# Mutating a minibinder against an Amycolatopsis DUF4440 protein

The target, a DUF4440 domain-containing protein from Amycolatopsis: METFEELLARWRDADAGGDTEALAPLLADGFRGDGPAGRVLGKAGWPGRVPAGAFRWTRLQVTPSVGVATGHRDGVACTVVAERRDGRWLVVNVQRGS

The starting design, an 85-residue minibinder: MNVLERRPVKKDITPEEALEIAKRFAEKYGIKASSVRLFDSDGTYVIIFRDEDGEIVPLVVFDREGNVYLFPLKDEYLELANKFQ

Backbone model:
Amino acid sequence: METFEELLARWRDADAGGDTEALAPLLADGFRGDGPAGRVLGKAGWPGRVPAGAFRWTRLQVTPSVGVATGHRDGVACTVVAERRDGRWLVVNVQRGS
Amino acid sequence: MNVLERRPVKKDITPEEALEIAKRFAEKYGIKASSVRLFDSDGTYVIIFRDEDGEIVPLVVFDREGNVYLFPLKDEYLELANKFQ
Repeated sequence: METFEELLARWRDADAGGDTEALAPLLADGFRGDGPAGRVLGKAGWPGRVPAGAFRWTRLQVTPSVGVATGHRDGVACTVVAERRDGRWLVVNVQRGS
Repeated sequence: MNVLERRPVKKDITPEEALEIAKRFAEKYGIKASSVRLFDSDGTYVIIFRDEDGEIVPLVVFDREGNVYLFPLKDEYLELANKFQ
């Protein structure tokens, strides 16, 4: 059974590789993420429209159903939120800024 | 666990109700925020409070099962959360 941190590592690696096929199944159906020009993008748009990025986390906070990773993506403060849905961890939100 | 608050709420909470609850959390813990954003991820609410410097003070998440969690993102609030573990 995959943990929040294991899901997050797969997301980080797919993001760094620009691998849209690997990224999409890691995102929840209702995913919302910050994209270029201040736009908020869903699961269909975030992969591919957001260029590959190098995310590094410095803090993880985990509950039974919600995980939050705080860090930087390409040197810019970034927060990644995941939720456990139907026994699986999926990314629900990506935010830029501190 | 570094969470200031966790407890069940109603499963069918509206975005407006979620914001009200999250603001009460901020007030309860003396957290001062100058702005708030809400993201609705198919019934999961992610609510971000920022101070006047633009830093996230807490992140509040309402999960799809009706639980609410407040994640302190500043070191001063992490110590508070640790005391109530």

The site lay mostly on the target's strands, where valines such as Val66, Val68 and Val81 sat among polar and charged residues such as Gln61, Glu83, Arg85 and Gln95. Every structure and outcome here was computed, and none was measured in an experiment.

All mutations were in the binder. Each candidate was built on and compared with the reference, meaning the best design so far, which was initially the starting design.

## Glutamate in place of Asn2, alanine in place of Ser41

Asn2 rested on target Gln61, while Ser41 hydrogen-bonded to target Arg85 and the Gly30 backbone. The candidate ranked lower. Glu2 added a backbone bond to Gln61, but Ala41 kept only its backbone bond to Arg85, so losing the serine hydroxyl was the likelier cost.

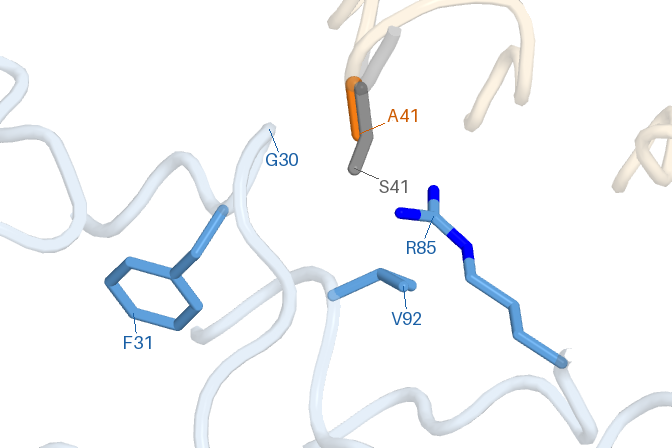
Alanine in place of Ser41 near target Gly30 and Arg85, with the old side chain gray, the new one orange and target residues blue. These views use one predicted model apiece and draw its polar contacts as dashes; a bond that most other predictions lack is treated as absent in the text.

## Histidine in place of Leu59, tryptophan in place of Leu78

These leucines lay against target Val68 and Arg59, respectively. The ranking hardly moved. His59 also reached target Thr79 and hydrogen-bonded to Gln95, and Trp78 added target Gln61, but the extra contacts brought no net benefit.

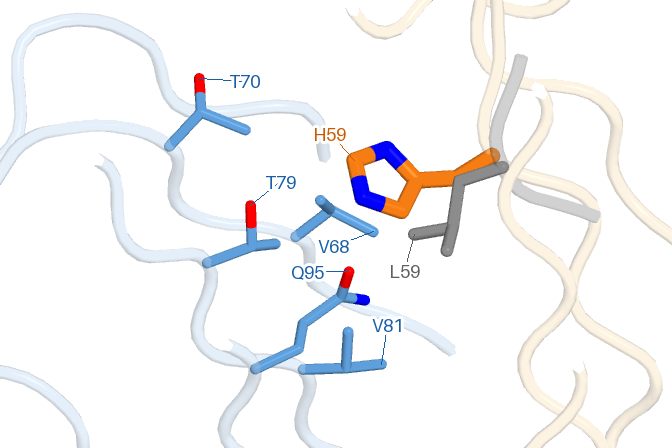
Histidine in place of Leu59, with target Val68, Thr79 and Gln95.

## Threonine in place of Asp40, arginine in place of Thr44, tyrosine in place of Asp63

Asp40 grazed target Gly30 and Arg32. Thr44 hydrogen-bonded to target Glu83 and Arg85, and Asp63 to target Ser65. This candidate scored far below the reference, with no reliable placement on the target. Two long side chains may have crowded spots suited to short polar ones.

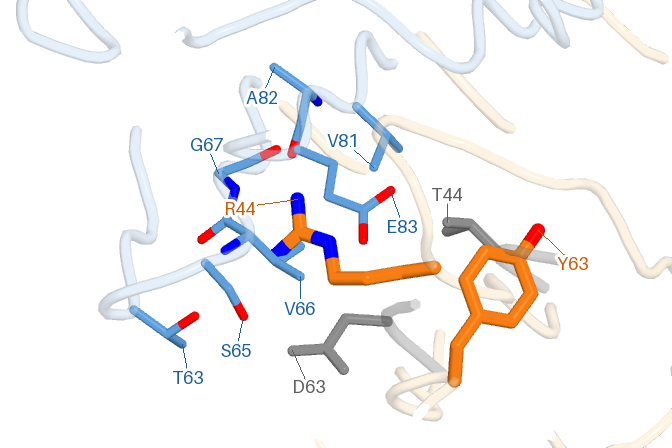
Arginine in place of Thr44 and tyrosine in place of Asp63, overlaid on the reference pose near target Ser65 and Glu83.

## Glutamate in place of Leu59, leucine in place of Phe71, asparagine in place of Leu78

Alongside the leucine contacts with target Val68 and Arg59, Phe71 covered target Gln61, Thr63, Val66 and Val68. The modelled interaction got much weaker. Leu71 retained only Val68, Glu59 merely skimmed the surface, and Asn78 lost steady contact. Less nonpolar packing, plus a charge beside valines, probably explained the drop.

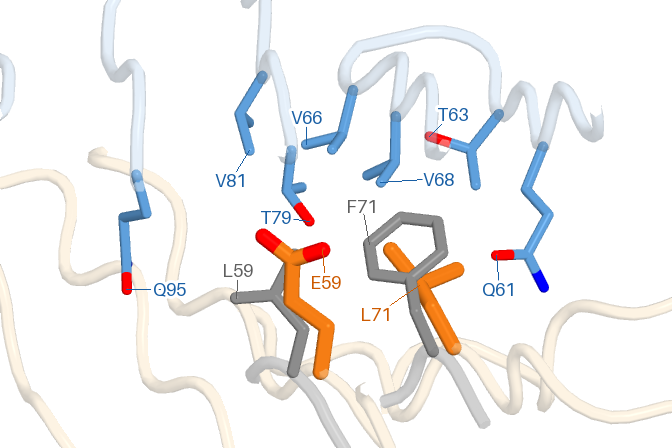
Leucine in place of Phe71 and glutamate in place of Leu59, with target Thr63, Val66, Val68 and Val81.

## Glutamine in place of Glu55, glutamate in place of Asp63

Glu55 had no stable target contact, whereas Asp63 bonded to target Ser65 close to the like-charged Glu83. The predicted effect was strongly negative, and the binding arrangement became uncertain. A longer acid might have missed Ser65 or approached Glu83, though Gln55 could also have contributed.

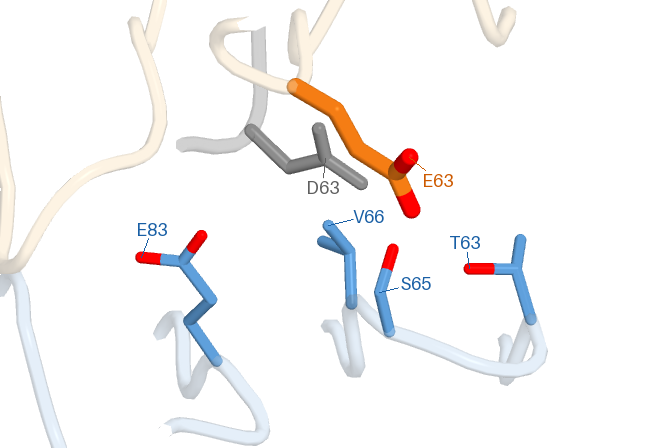
Glutamate in place of Asp63, overlaid on the reference pose near target Ser65 and Glu83.

## Leucine in place of Glu55, tyrosine in place of Arg64

Glu55 sat off the interface. Arg64 lay across target Glu83 and Arg85, with a backbone bond to Glu83. The pair ranked far lower and gave no dependable complex. Tyrosine may have suited this charged patch poorly, but Glu55 changed in this candidate and the previous one, so its loss remained a possible cause.

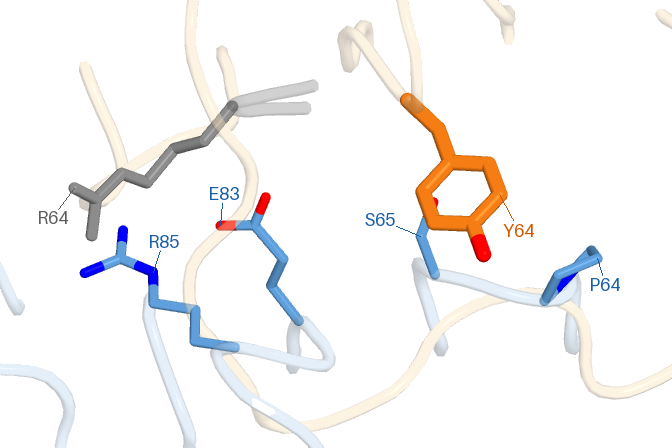
Tyrosine in place of Arg64, overlaid on the reference pose near target Glu83 and Arg85.

## Isoleucine in place of Val46, alanine in place of Gly54

Val46 nestled against target Val81 and Asn93, and Gly54 brushed target Ser98. The candidate scored level with the reference. Ile46 traded Val81 for target Val92, apparently an even exchange, while Ala54 stayed peripheral.

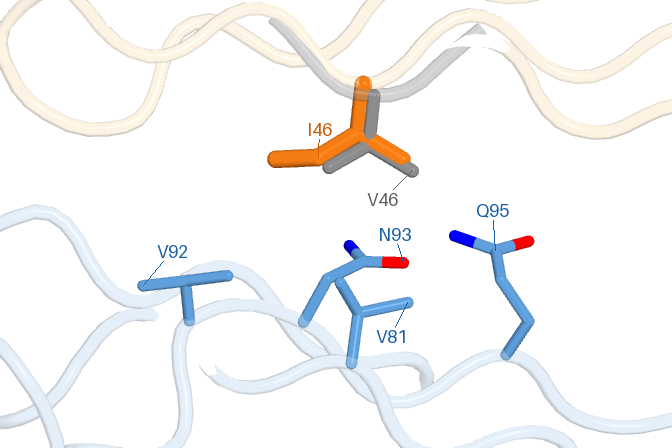
Isoleucine in place of Val46, with target Val81, Val92 and Asn93.

## Lysine in place of Pro8, leucine in place of Phe25

Neither Pro8, in the first strand, nor Phe25, in the first helix, had lasting contact with the target. The candidate ranked higher and became the reference. Both new residues stayed off the interface, although binder Asp63 now leaned on target Glu83. The contacts offered little explanation, but lysine, unlike proline, has a backbone NH that may have helped the strand.

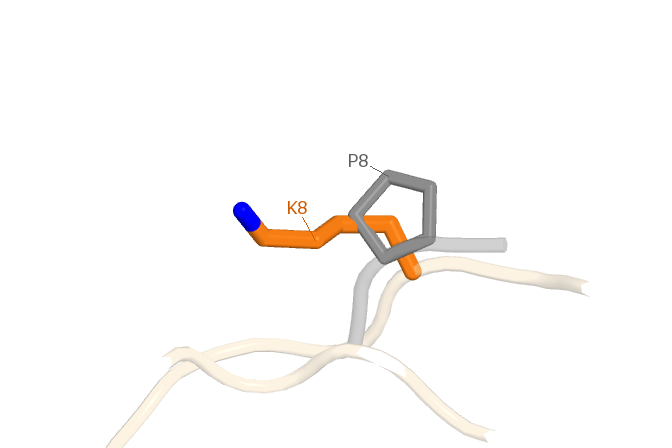
Lysine in place of Pro8, with no target residue close enough to draw.

## Leucine in place of Asp42, histidine in place of Tyr69, alanine in place of Phe71

Asp42 lightly touched target Gly30 and Arg85. Tyr69 and Phe71 both covered target Thr63 and Val66, and Tyr69 hydrogen-bonded to target Ser65. The predicted effect was sharply negative, leaving no trustworthy pose. Shrinking both aromatic residues plausibly removed too much packing.

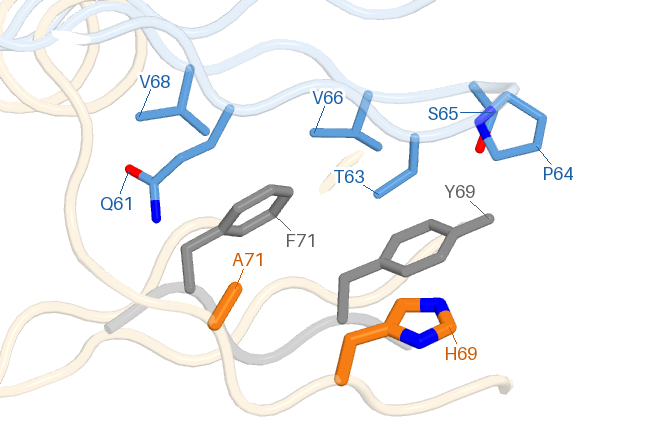
Histidine in place of Tyr69 and alanine in place of Phe71, overlaid on the reference pose near target Thr63, Ser65 and Val66.

## Glycine in place of Met1, threonine in place of Val46

Met1 now just reached target Leu60 and Val62, while Val46 met target Val81 and Asn93. The predicted effect was neutral. Gly1 lost contact and Thr46 kept only Asn93, while binder Ser41 exchanged one bond to target Arg85 for one to the Val92 backbone. Position 46 seemed to tolerate different branched side chains.

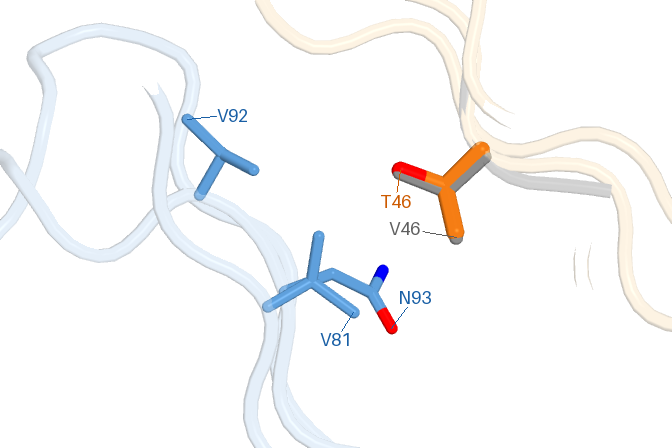
Threonine in place of Val46, with target Val81, Val92 and Asn93.

## Threonine in place of Val3, tyrosine in place of Arg50, tyrosine in place of Leu78

Val3 skimmed target Thr63, Arg50 hydrogen-bonded to the backbone of target Arg96, and Leu78 rested on target Arg59. The candidate scored below the reference. Positions 3 and 78 kept their contacts, but Tyr50 lost the bond, a likely cost. Binder Phe39 also let go of target Gln95, and binder Pro72 lost its backbone bond to target Gln61.

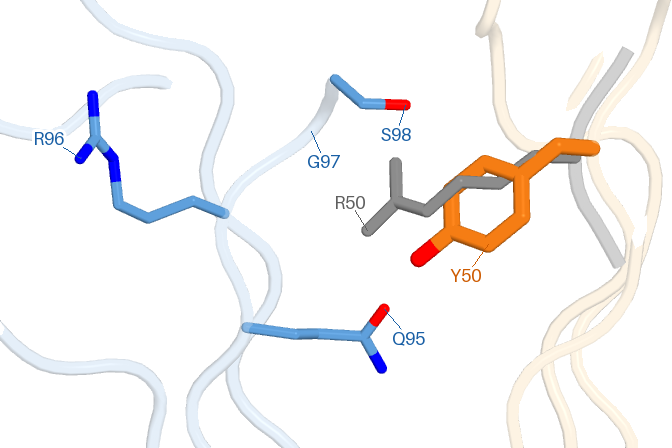
Tyrosine in place of Arg50, with target Gln95 and Arg96.

## Glycine in place of Ser41, tyrosine in place of Phe71

Ser41 bonded to target Gly30 and Arg85, and Phe71 spanned the patch around target Val66 and Val68. Together the mutations ranked far lower, with no convincing docked structure. Removing one hydroxyl from polar partners and adding another near valines could each have hurt.

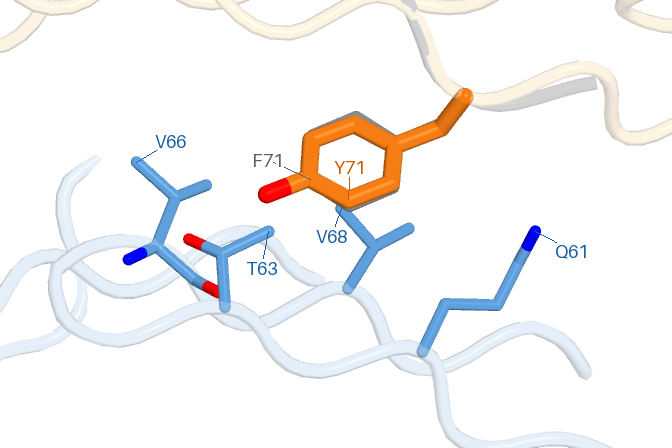
Tyrosine in place of Phe71, overlaid on the reference pose near target Gln61, Thr63, Val66 and Val68.

## Glutamate in place of Asp53, leucine in place of Phe84

Neither Asp53, in a loop, nor Phe84, in the second helix, touched the target consistently. The modelled interaction got stronger, and both mutations were carried forward. Glu53 only brushed target Ser98 and Leu84 stayed away, so the contacts did not explain the gain.

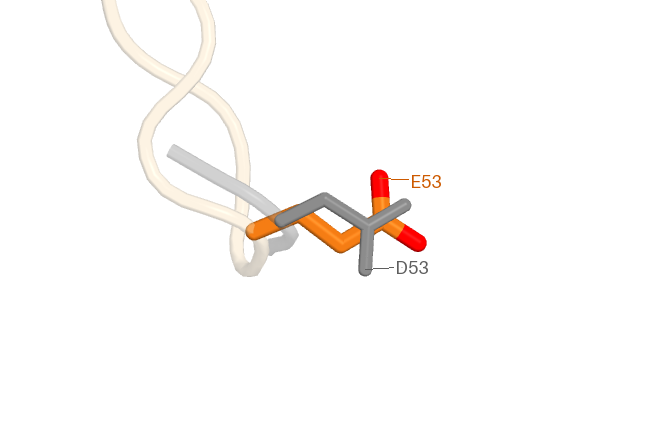
Glutamate in place of Asp53, with no target residue near enough to draw.

## Tryptophan in place of Phe39, serine in place of Asp42, alanine in place of Leu78

Phe39 lay on target Arg32, Val40 and Gln95, Asp42 sat at the rim, and Leu78 met target Arg59. The predicted effect was negative. Trp39 found no new partners, Ser42 stayed marginal, and Ala78 nearly lost Arg59. Binder Ile56 also left target Gln95, and the reduced packing may have outweighed a salt bridge gained between binder Asp75 and target Arg59.

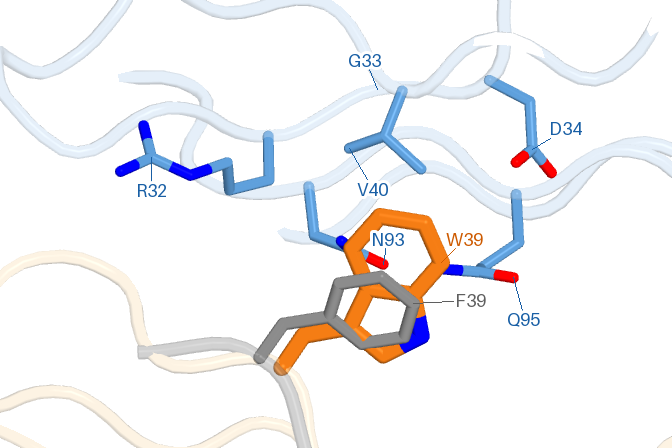
Tryptophan in place of Phe39, with target Arg32, Val40 and Gln95.

## Tyrosine in place of Arg37, tryptophan in place of Val61

Arg37 by now only grazed target Val40, while Val61 sat against target Val66. The candidate scored far below the reference and could not be placed with confidence. Tryptophan was probably too bulky for the valine's space, though it was not tested alone.

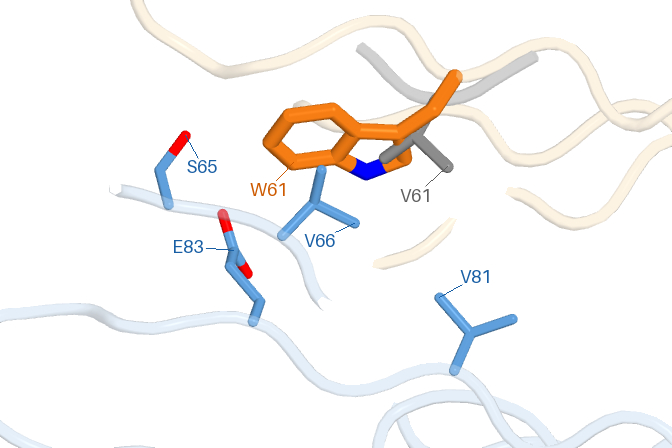
Tryptophan in place of Val61, overlaid on the reference pose near target Val66 and Val81.

## Glutamate in place of Asp42, tryptophan in place of Arg50

Asp42 lay loosely by target Gly30 and Arg85, and Arg50 now hydrogen-bonded to target Gln95. The modelled interaction got weaker. Glu42 brought its charge near the acidic target Asp29, Trp50 lost the bond, and binder Ile56 shifted from target Gln95 to Gly97. Both charge repulsion and the missing bond were plausible causes.

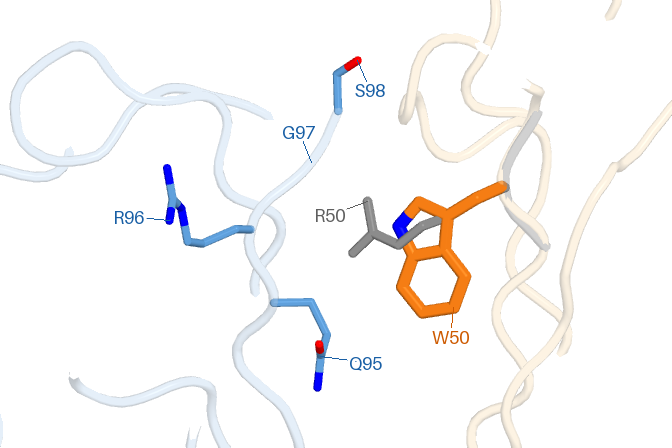
Tryptophan in place of Arg50, with target Gln95, Arg96 and Gly97.

## Phenylalanine in place of Ile56, histidine in place of Tyr69, lysine in place of Leu73

Ile56 touched target Gln95, Tyr69 engaged target Thr63, Ser65 and Val66, and Leu73 made a backbone bond to target Arg59. The result ranked far lower. His69 and Lys73 kept those partners, while Phe56 moved to target Thr70. Binder Ser41 and Arg50 lost bonds to target Arg85 and Gln95, but contacts appeared elsewhere, leaving the size of the drop only partly explained.

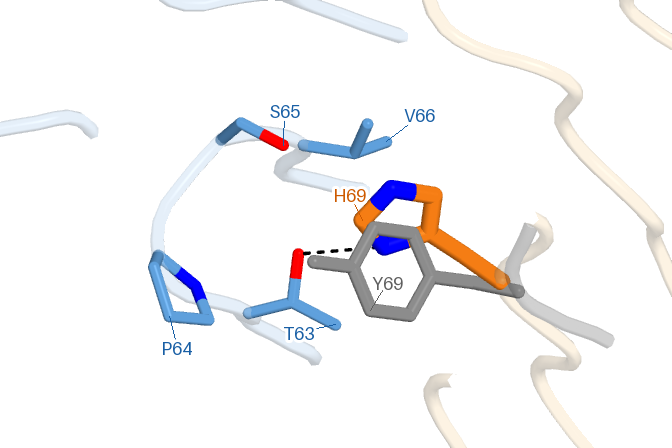
Histidine in place of Tyr69, with target Thr63, Ser65 and Val66.

## Valine in place of Ile48, valine in place of Pro58, isoleucine in place of Leu59

Ile48 rested on target Gln95, Pro58 had no steady partner, and Leu59 now met target Val81. The candidate scored above the reference and replaced it. Val48 kept Gln95, Val58 stayed off the target, Ile59 touched target Thr79 and Val81 only lightly, and binder Met1 settled on target Thr63. All three new residues are beta-branched and sat in strands, so a better-supported sheet was a possible reason.

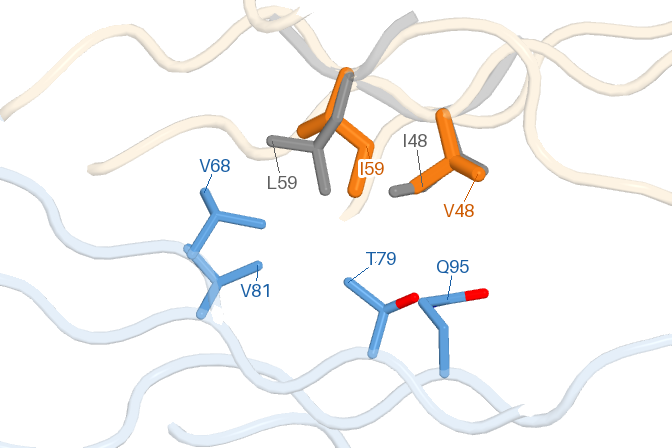
Isoleucine in place of Leu59 and valine in place of Ile48, with target Thr79, Val81 and Gln95.

## The best design and what this target wants

That last candidate was the best overall: MNVLERRKVKKDITPEEALEIAKRLAEKYGIKASSVRLFDSDGTYVIVFRDEEGEIVVIVVFDREGNVYLFPLKDEYLELANKLQ

It carried Lys8, Leu25, Val48, Glu53, Val58, Ile59 and Leu84, ranked far higher than the start, and had a confidently predicted interface.

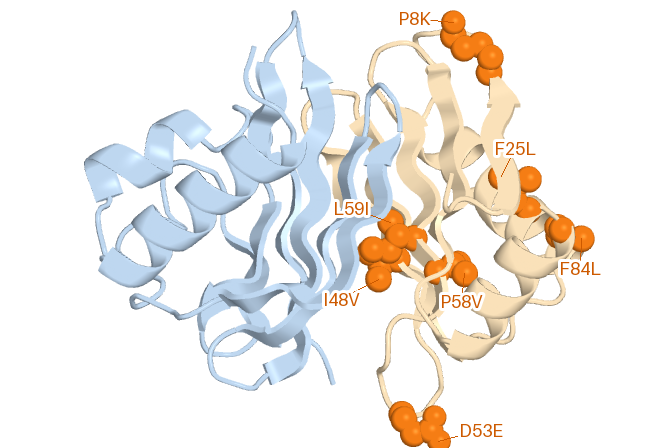
The final complex, with the target pale blue, the binder pale orange and side chains that differ from the start as orange spheres.

Mutations always came in groups, so lessons about single positions are inferences. The predictions favored keeping the binder's aromatic contacts: Phe71 and Tyr69 over target Thr63 and Val66, and Phe39 over target Arg32, Val40 and Gln95. They also favored compact side chains at binder positions 46, 48 and 61, and a leucine or similarly substantial residue at 78 against target Arg59.

Among polar contacts, they favored binder Ser41 and Thr44 by target Arg85, Asp63 by target Ser65, Arg64 by target Glu83, and Arg50 by target Gln95 and Arg96. Candidates that replaced any of these ranked lower, as did those with tryptophan at 61, glutamate at 42 or 59, or any substitute tried for Phe71. The predicted gains came from leaving these contacts in place and changing residues at or beyond the edge of the interface, including two strand prolines.